# Design review: a minibinder for ribonuclease VapC

The starting design is a helical minibinder of 78 residues that lays its first helix against ribonuclease VapC from Rhodospirillales. All structures and binding effects here are computed rather than measured, and may be mistaken.

Target: MSARIVDASVAVRWFFPEPGREEALGILRSASFLAAPDLIVPEVCNVAWKKVRLGQARPDQAMDISRRLRGFFADLAPSPTIAPRAVEIALEIGHPVYDCFYVALAEQRSLPLTTADRRLAARLAGTAYKGLVQPLGCQPLG

Starting design: GLSEEQQAELDALLALSEAKNLVTERRRAAREIETGEAAKRKHPQRPKSFEEMVDEVAQEVPEVERADIERILREVLQ

Computed backbone of the complex, before any changes:
Amino acid sequence: MSARIVDASVAVRWFFPEPGREEALGILRSASFLAAPDLIVPEVCNVAWKKVRLGQARPDQAMDISRRLRGFFADLAPSPTIAPRAVEIALEIGHPVYDCFYVALAEQRSLPLTTADRRLAARLAGTAYKGLVQPLGCQPLG
Amino acid sequence: GLSEEQQAELDALLALSEAKNLVTERRRAAREIETGEAAKRKHPQRPKSFEEMVDEVAQEVPEVERADIERILREVLQ
């Protein structure tokens, strides 16, 4: 039961019946507390908005998410405090900066980052940051 | 959308998360009192007891059972 960073891909799975949802709910049951960059809020809200546009969610569900998401987190770190390091990482590994906020926060807090985004996990696996990332539903190396 | 059962499960997990967060915040505040960082220039406050912390969390998150709050607090204190 440890503290960890989660990204929007994990948080989205709490609210929608996506593959990997049970593993994402398992994070809520087992983690001592959760943290994320505060940008997770607009990210998840945008996913909810897109699902409403696609007929996959009701507007009142998107509103509920906007009100409740923060309650899952002990620490929503201000993005301005993360941004310089996030940009350095993004330039170093050639990856879009939004994801690098999560990597930077994980580095800063010395906490693992759990993600359901296989592309992000694969990208980080080839970098110095591979030790920070734990793909959702992946057992520790064994 | 989620089924009614799935929504109820998520609501319970949110309440549990909120209880965990409150326990963590209360422990941090208690340590600040013990070190004097927050309270030395004001009326002295003694550290809250285990039972006082549990009472306060239970009041703020009434949907979480007291036994779960106690278990969470014990885990944080270890």

The binder's Leu2, in the loop before that helix, rests on target Phe15, Phe16, Pro17 and Arg21. Binder Leu10, Leu13, Leu14 and Ser17 cover a hydrophobic patch that includes target Trp14, Phe15, Leu25, Leu28 and Phe72. Binder Glu9 and Asp11 form salt bridges, while Lys20 and Asn21 hydrogen-bond to the target's backbone.

Every swap is in the binder. Each candidate is compared with the parent sequence, the best design up to that point.

## 1. Leu2Gln/Asp11Gly/Ser17Ile

Leu2 lies against target Phe15 to Pro17, Asp11 pairs with target Arg68, and Ser17 touches target Phe72. Predicted binding verdict: worsened. The candidate has no reliable pose. It gives up a hydrophobic side chain and a charge, and glycine tends to weaken helices, but the swaps cannot be judged separately.

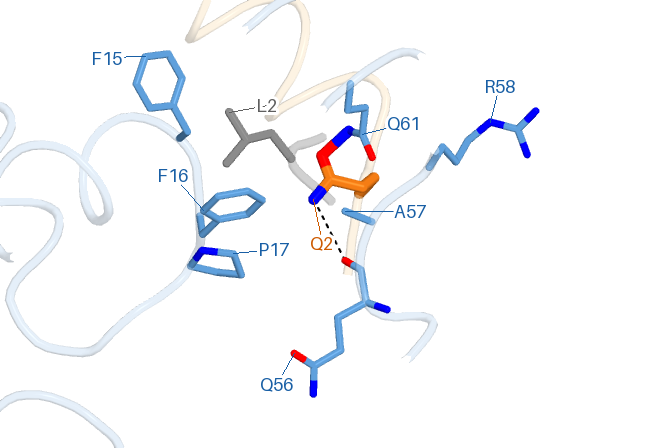
Leu2Gln near target Phe15, Phe16 and Pro17, with the old side chain gray, the new one orange and target residues blue. These views use one predicted model apiece and draw its polar contacts as dashes; the text goes by what most predictions agree on, which may be fewer bonds.

## 2. Glu9Arg/Leu14Phe

Glu9 pairs with target Arg29, though it also lies near target Glu22. Leu14 sits against target Arg68, Gly71 and Phe72. These swaps likely make a looser binder than the parent sequence, and no dependable pose emerges. Arg9 may repel Arg29, or the phenyl ring may be too bulky for the leucine's space.

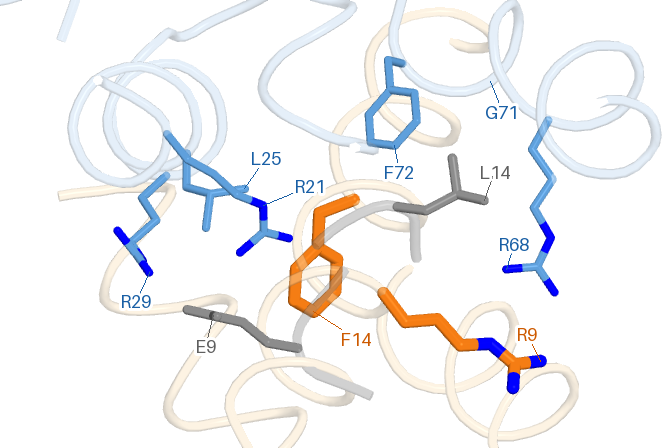
Glu9Arg/Leu14Phe laid onto the parent's pose, with target Arg29, Arg68, Gly71 and Phe72.

## 3. Leu10Asp

Leu10 nestles among target Trp14, Phe15 and Phe72. From what the model says, this swap likely diminishes binding greatly. The binder can no longer be placed with confidence. Burying a carboxylate among aromatic rings probably strips it of water without offering it a partner.

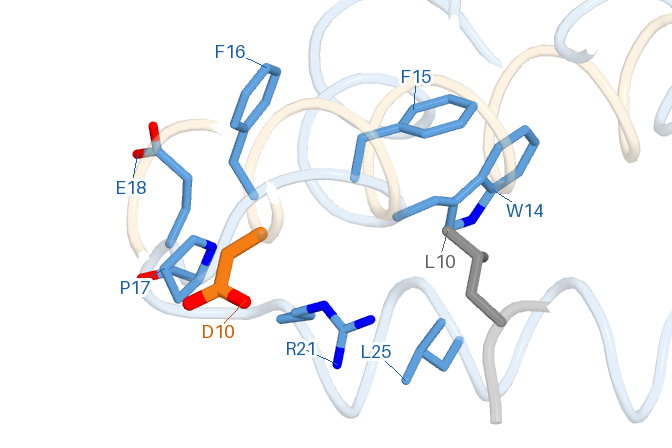
Leu10Asp laid onto the parent's pose, beside target Trp14 and Phe15.

## 4. Leu2Ser/Asp11Asn/Ser17Ile

Leu2 covers target Phe15 to Pro17, Asp11 bridges to target Arg68, and Ser17 meets target Phe72. Our model suggests that these swaps severely hinder recognition of the target, and the pose is uncertain. As in candidate 1, a polar residue replaces Leu2, so lost hydrophobic contact is a plausible cause, though both candidates also lose Asp11 and gain Ile17.

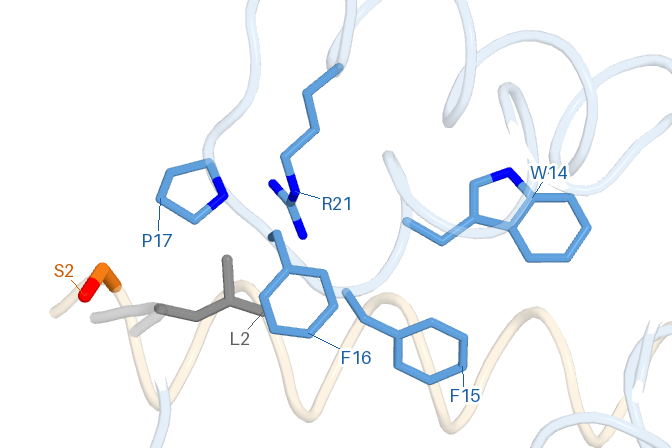
Leu2Ser laid onto the parent's pose, near target Phe15, Phe16, Pro17 and Arg21.

## 5. Leu10Asp/Lys20Gln

Leu10 contacts the target's aromatic cluster, and Lys20 hydrogen-bonds to the backbone of target Leu28, Arg29 and Ala31. Predicted binding verdict: greatly worsened. There is again no trustworthy pose. Asp10 alone has a similar effect, so this says little about Gln20.

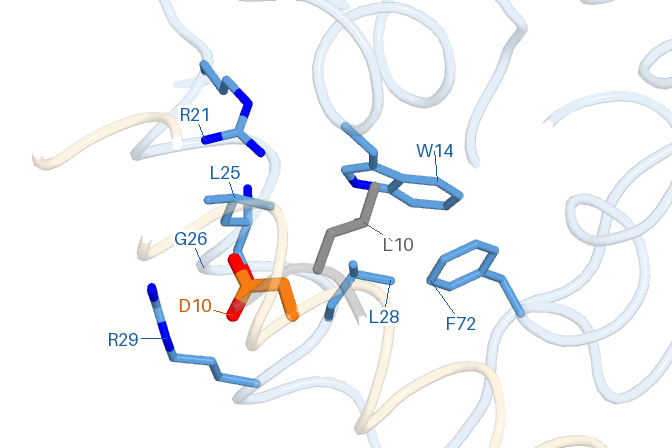
Leu10Asp laid onto the parent's pose, with target Trp14, Leu25 and Phe72.

## 6. Leu13Glu/Glu18Ser

Leu13 leans on target Leu25 and Leu28, and Glu18 on target Gly71. The pair likely makes the binder neither tighter nor looser, so the parent sequence stays.

Glu13 keeps contact with Leu28 and forms a salt bridge with target Arg29, while Ser18 only grazes Gly71. Binder Glu9 now touches Leu25, and binder Gln6 and Glu63 gain polar contacts with target Arg21 and Arg68, respectively. These gains may offset the lost packing. Unlike position 10, position 13 seems to accept an acid, probably because an arginine is within reach.

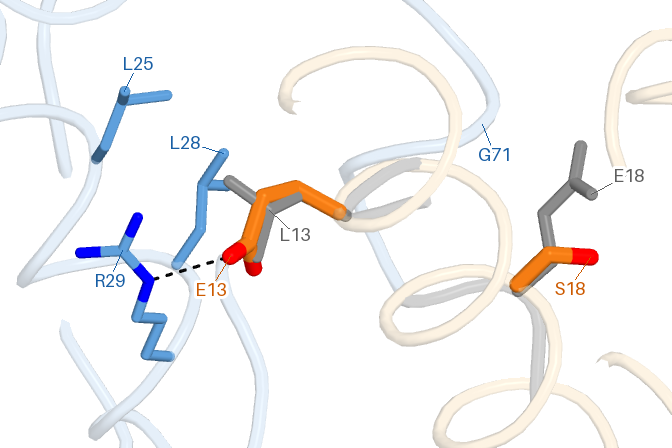
Leu13Glu/Glu18Ser with target Leu25, Leu28, Arg29 and Gly71.

## 7. Ser17Arg/Lys20Arg

Ser17 touches only target Phe72, while Lys20 bonds to the backbone of target Leu28, Arg29 and Ala31. From what the model says, these swaps likely enhance binding, and the candidate becomes the parent sequence.

Arg17 lies against target Leu28, Leu34 and Phe72 and takes over the hydrogen bonds to Leu28 and Ala31. Arg20 rests on target Ser32 instead. Arginine seems suited to position 17 because its long stem can cover hydrophobic surface while its tip reaches backbone carbonyls.

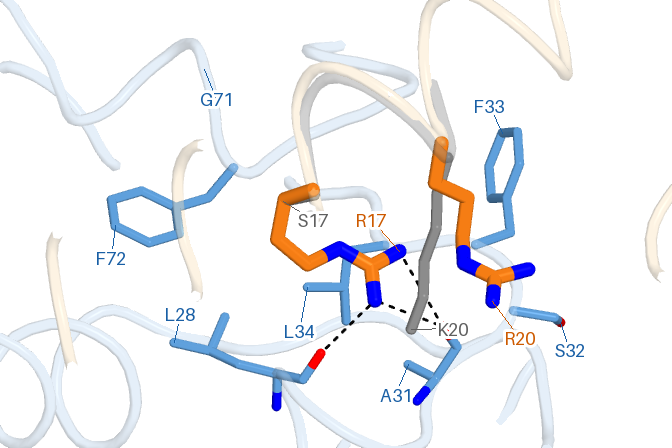
Ser17Arg/Lys20Arg with target Leu28, Ala31, Ser32, Leu34 and Phe72.

## 8. Leu13Phe/Thr24Asn

Leu13 contacts target Leu25 and Leu28, and Thr24 brushes target Phe33. Our model suggests that the pair hinders recognition of the target.

Phe13 keeps both leucine contacts and adds target Arg29, and Asn24 bonds to the backbone of target Ser32. However, binder Glu9 loses its salt bridge with Arg29. The ring may disturb that arginine, at a cost the new contacts do not repay.

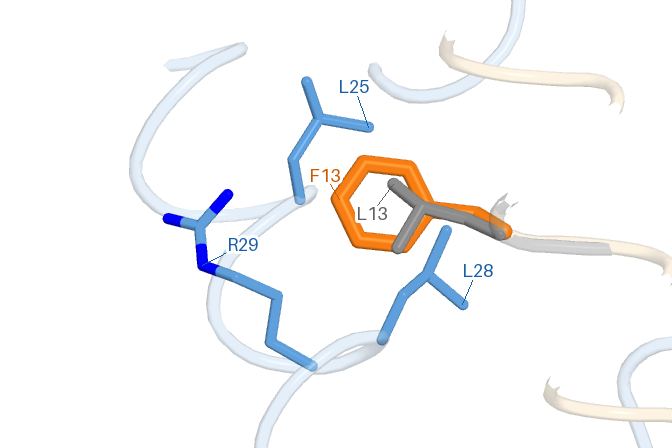
Leu13Phe with target Leu25, Leu28 and Arg29.

## 9. Leu10Val/Arg17Tyr/Arg20Leu

Leu10 meets the aromatic cluster, Arg17 bonds to target Leu28 and Ala31, and Arg20 touches target Ser32. Predicted binding verdict: greatly worsened. No convincing pose remains. Valine may be too short for the cluster, and neither tyrosine nor leucine can bond as arginine does, but their shares are unknown.

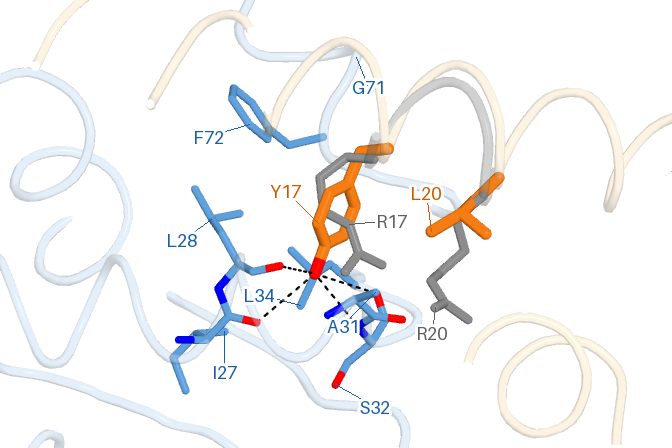
Arg17Tyr/Arg20Leu with target Leu28, Ala31, Ser32, Leu34 and Phe72.

## 10. Arg17Ile

Arg17 combines backbone hydrogen bonds with packing against target Leu28, Leu34 and Phe72. The swap likely makes a looser binder than the parent sequence.

Ile17 still touches Leu28 and Phe72, but loses Leu34 and both hydrogen bonds. Binder Asn21 also loses its bond to target Phe73. This single swap suggests that hydrophobicity is not enough here, and that arginine's reach and polar tip matter.

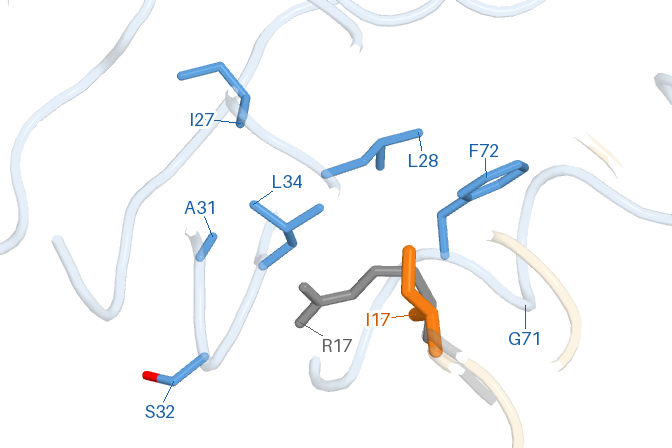
Arg17Ile with target Leu28, Ala31, Leu34 and Phe72.

## 11. Glu60Phe

Glu60, on the binder's second helix, has no lasting contact with the target. From what the model says, this swap likely enhances binding, and it is carried forward.

Phe60 settles against target Arg68 and Gly71, although binder Glu18 and Arg20 loosen their contacts with target Gly71 and Ser32. Glycine leaves room for a flat ring, and an arginine can lie alongside one, so the gain probably comes from extending the interface to a second helix.

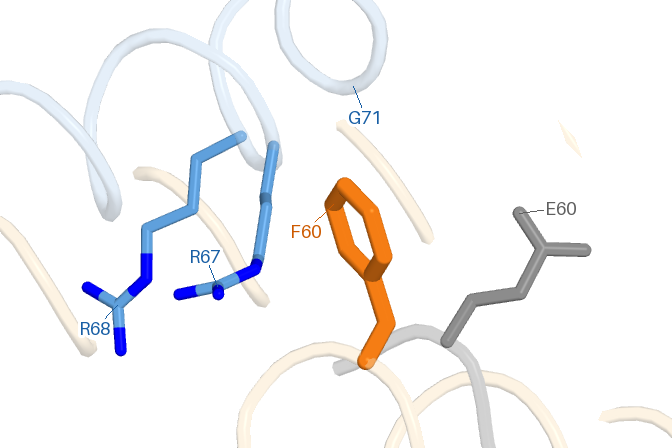
Glu60Phe with target Arg67, Arg68 and Gly71, the old binder laid onto the new pose.

## 12. Gly1Thr/Arg20Val

Gly1 grazes target Pro17, Gln56 and Gln61, and Arg20 now only skims target Arg29, Ala31 and Ser32. Our model suggests that the pair severely hinders recognition of the target.

Thr1 makes only faint contacts, and Val20 makes none that persist. Binder Glu18 regains target Gly71, but Phe60 leaves both Arg68 and Gly71. That may reflect a shifted pose, though the local contacts do not explain so large a drop.

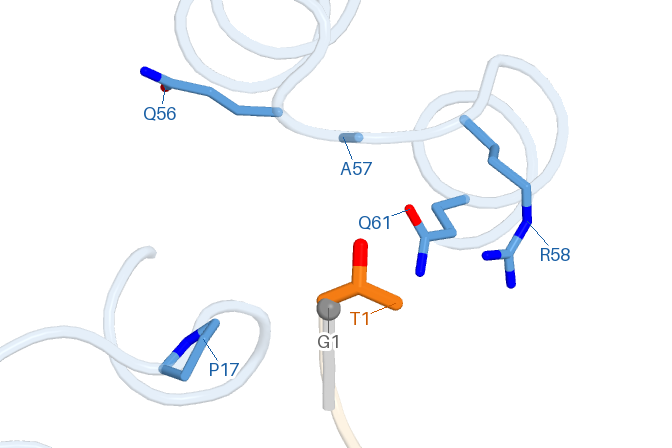
Gly1Thr near target Pro17, Gln56, Ala57, Arg58 and Gln61.

## 13. Leu2Ile/Gln6Glu/Arg17Ala

Leu2 covers target Phe15 to Pro17, Gln6 brushes target Arg21, and Arg17 spans target Leu28, Ala31, Leu34 and Phe72. Predicted binding verdict: greatly worsened.

Ile2 loses Phe15, Glu6 remains marginal, and Ala17 keeps only Phe72. Binder Phe60 again loses its contacts as Glu18 returns to target Gly71. Given candidate 10, removing Arg17 probably contributes, though the other swaps may too.

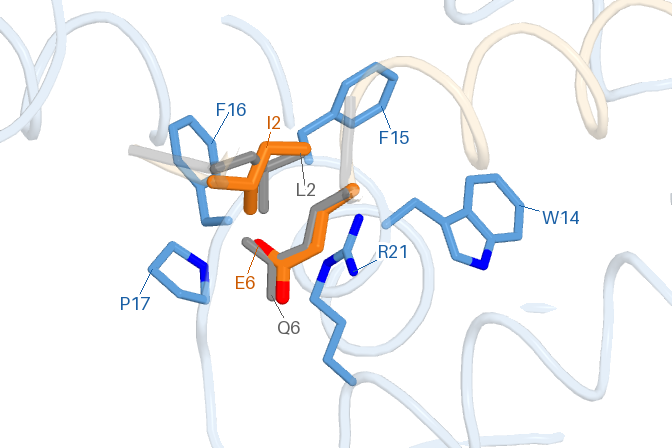
Leu2Ile/Gln6Glu with target Phe15, Phe16, Pro17 and Arg21.

## 14. Glu18Met/Ala29Thr/Ala67Glu

Glu18 has only a glancing contact with target Gly71, while binder Ala29 and Ala67 have no regular target partners. These swaps likely make a tighter binder, and all three enter the parent sequence.

Met18 lies against Gly71, whereas binder Thr29 and Glu67 stay clear of the target. A flexible, nonpolar side chain plausibly covers the glycine better than an acid does, but the other two swaps could act through the binder's fold.

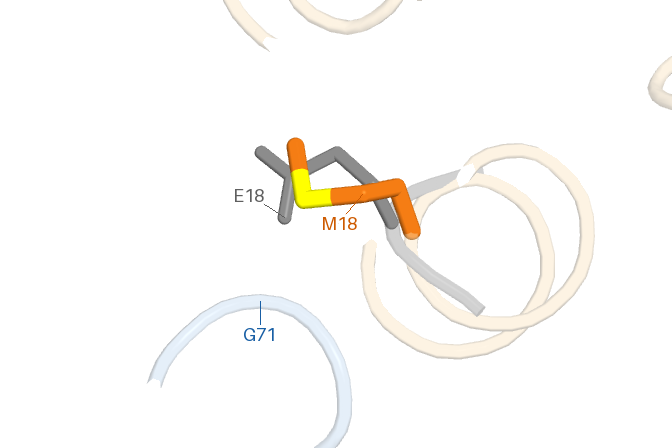
Glu18Met beside target Gly71.

## 15. Gly1Ser

Gly1 sits loosely near target Pro17, Gln56 and Gln61. From what the model says, the swap likely has no effect on binding, and it is not kept. Ser1 brushes the same residues, which suggests that a small side chain here neither adds nor disturbs much.

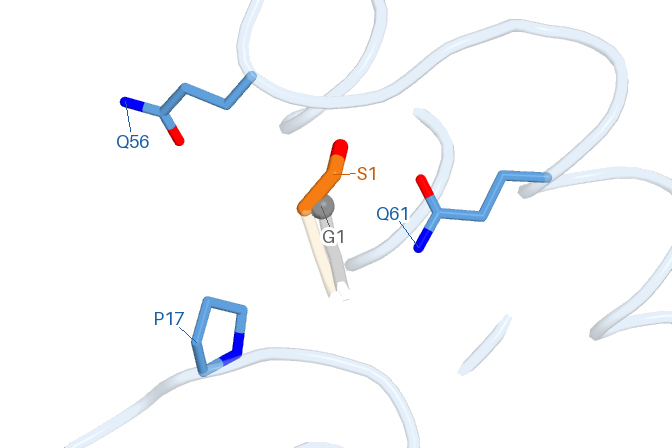
Gly1Ser near target Pro17, Gln56 and Gln61.

## 16. Asp11Asn/Thr24Arg

Asp11 forms a salt bridge with target Arg68, and Thr24 now has no consistent contact. Our model suggests that the pair does not affect recognition of the target, so the parent sequence stands.

Asn11 only grazes Arg68, while Arg24 reaches target Phe33. Either the salt bridge matters little in this design or the new contact compensates for it.

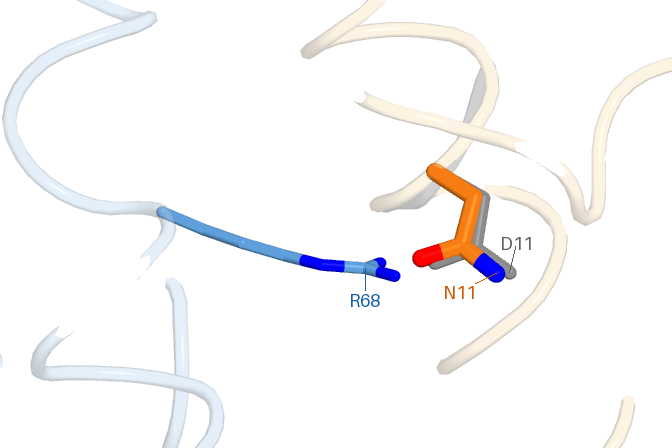
Asp11Asn beside target Arg68.

## 17. Gln6Ile/Leu10Tyr/Leu16Lys

Gln6 skims target Arg21, Leu10 sits among target Trp14, Phe15 and Phe72, and Leu16 lightly touches target Leu28 and Arg29. Predicted binding verdict: greatly worsened.

Tyr10 keeps Phe15 and hydrogen-bonds to target Asp64, but leaves Trp14 and Phe72. Ile6 takes over target Phe15, Pro17 and Arg21 from binder Leu2, and Lys16 has no stable contact. Binder Glu9 gains a salt bridge with Arg21, while Asp11 ends up near the like charge of Asp64. Tyrosine may be too large for the leucine's site, and Ile6 may crowd out Leu2.

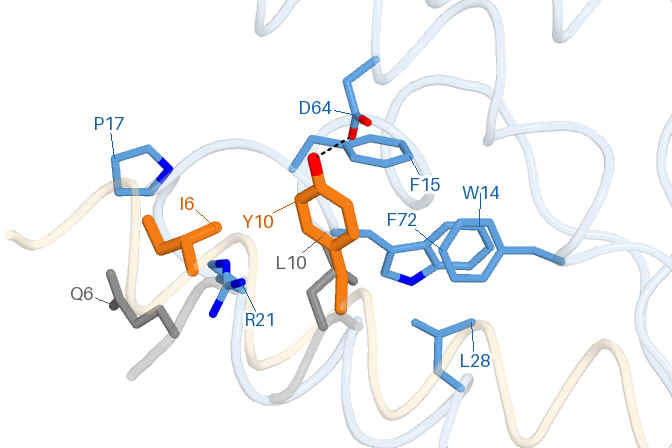
Gln6Ile/Leu10Tyr with target Trp14, Phe15, Pro17, Arg21, Asp64 and Phe72.

## The resulting design

Candidate 14 is the best overall, carrying Ser17Arg/Glu18Met/Lys20Arg/Ala29Thr/Glu60Phe/Ala67Glu. It is predicted to bind far better than the starting design, with a confidently modelled interface.

Final design: GLSEEQQAELDALLALRMARNLVTERRRTAREIETGEAAKRKHPQRPKSFEEMVDEVAQFVPEVEREDIERILREVLQ

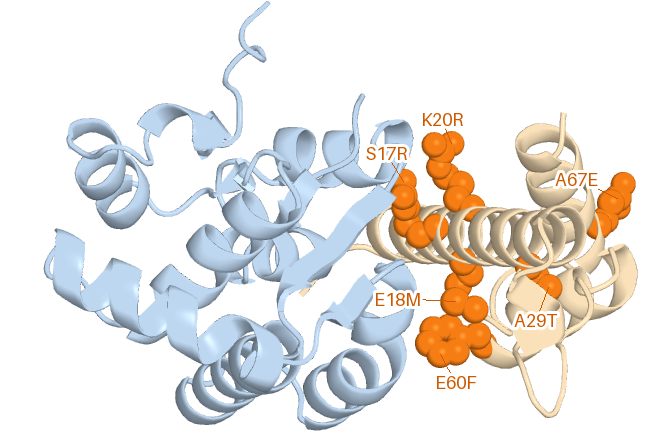
The final complex, with the target pale blue, the binder pale orange and side chains that differ from the start as orange spheres.

## What this target wants

The predictions favor a leucine-lined helix across the target's hydrophobic patch. Binder Leu10 belongs among target Trp14, Phe15 and Phe72, with Leu2 and Leu14 on either side, although those two are never swapped alone.

They also favor arginine at binder position 17, covering target Leu34 and Phe72 while bonding to the backbone of Leu28 and Ala31. An aromatic ring at binder position 60 adds contact with target Arg68, Gly71 and, in the final design, Arg70. Methionine at position 18 may help cover Gly71. Binder Arg20 and Asn21 supply further backbone hydrogen bonds, and Glu9 pairs with target Arg29. Binder positions 1, 11 and 13 tolerate some substitutions, the latter two only as tested alongside another swap.

The clearest things to avoid are an acid at position 10 and a shorter, nonpolar side chain at 17. With less certainty, the predictions also disfavor valine or tyrosine at 10, polar residues at 2, phenylalanine at 13 or 14, a positive charge at 9, and valine or leucine at 20.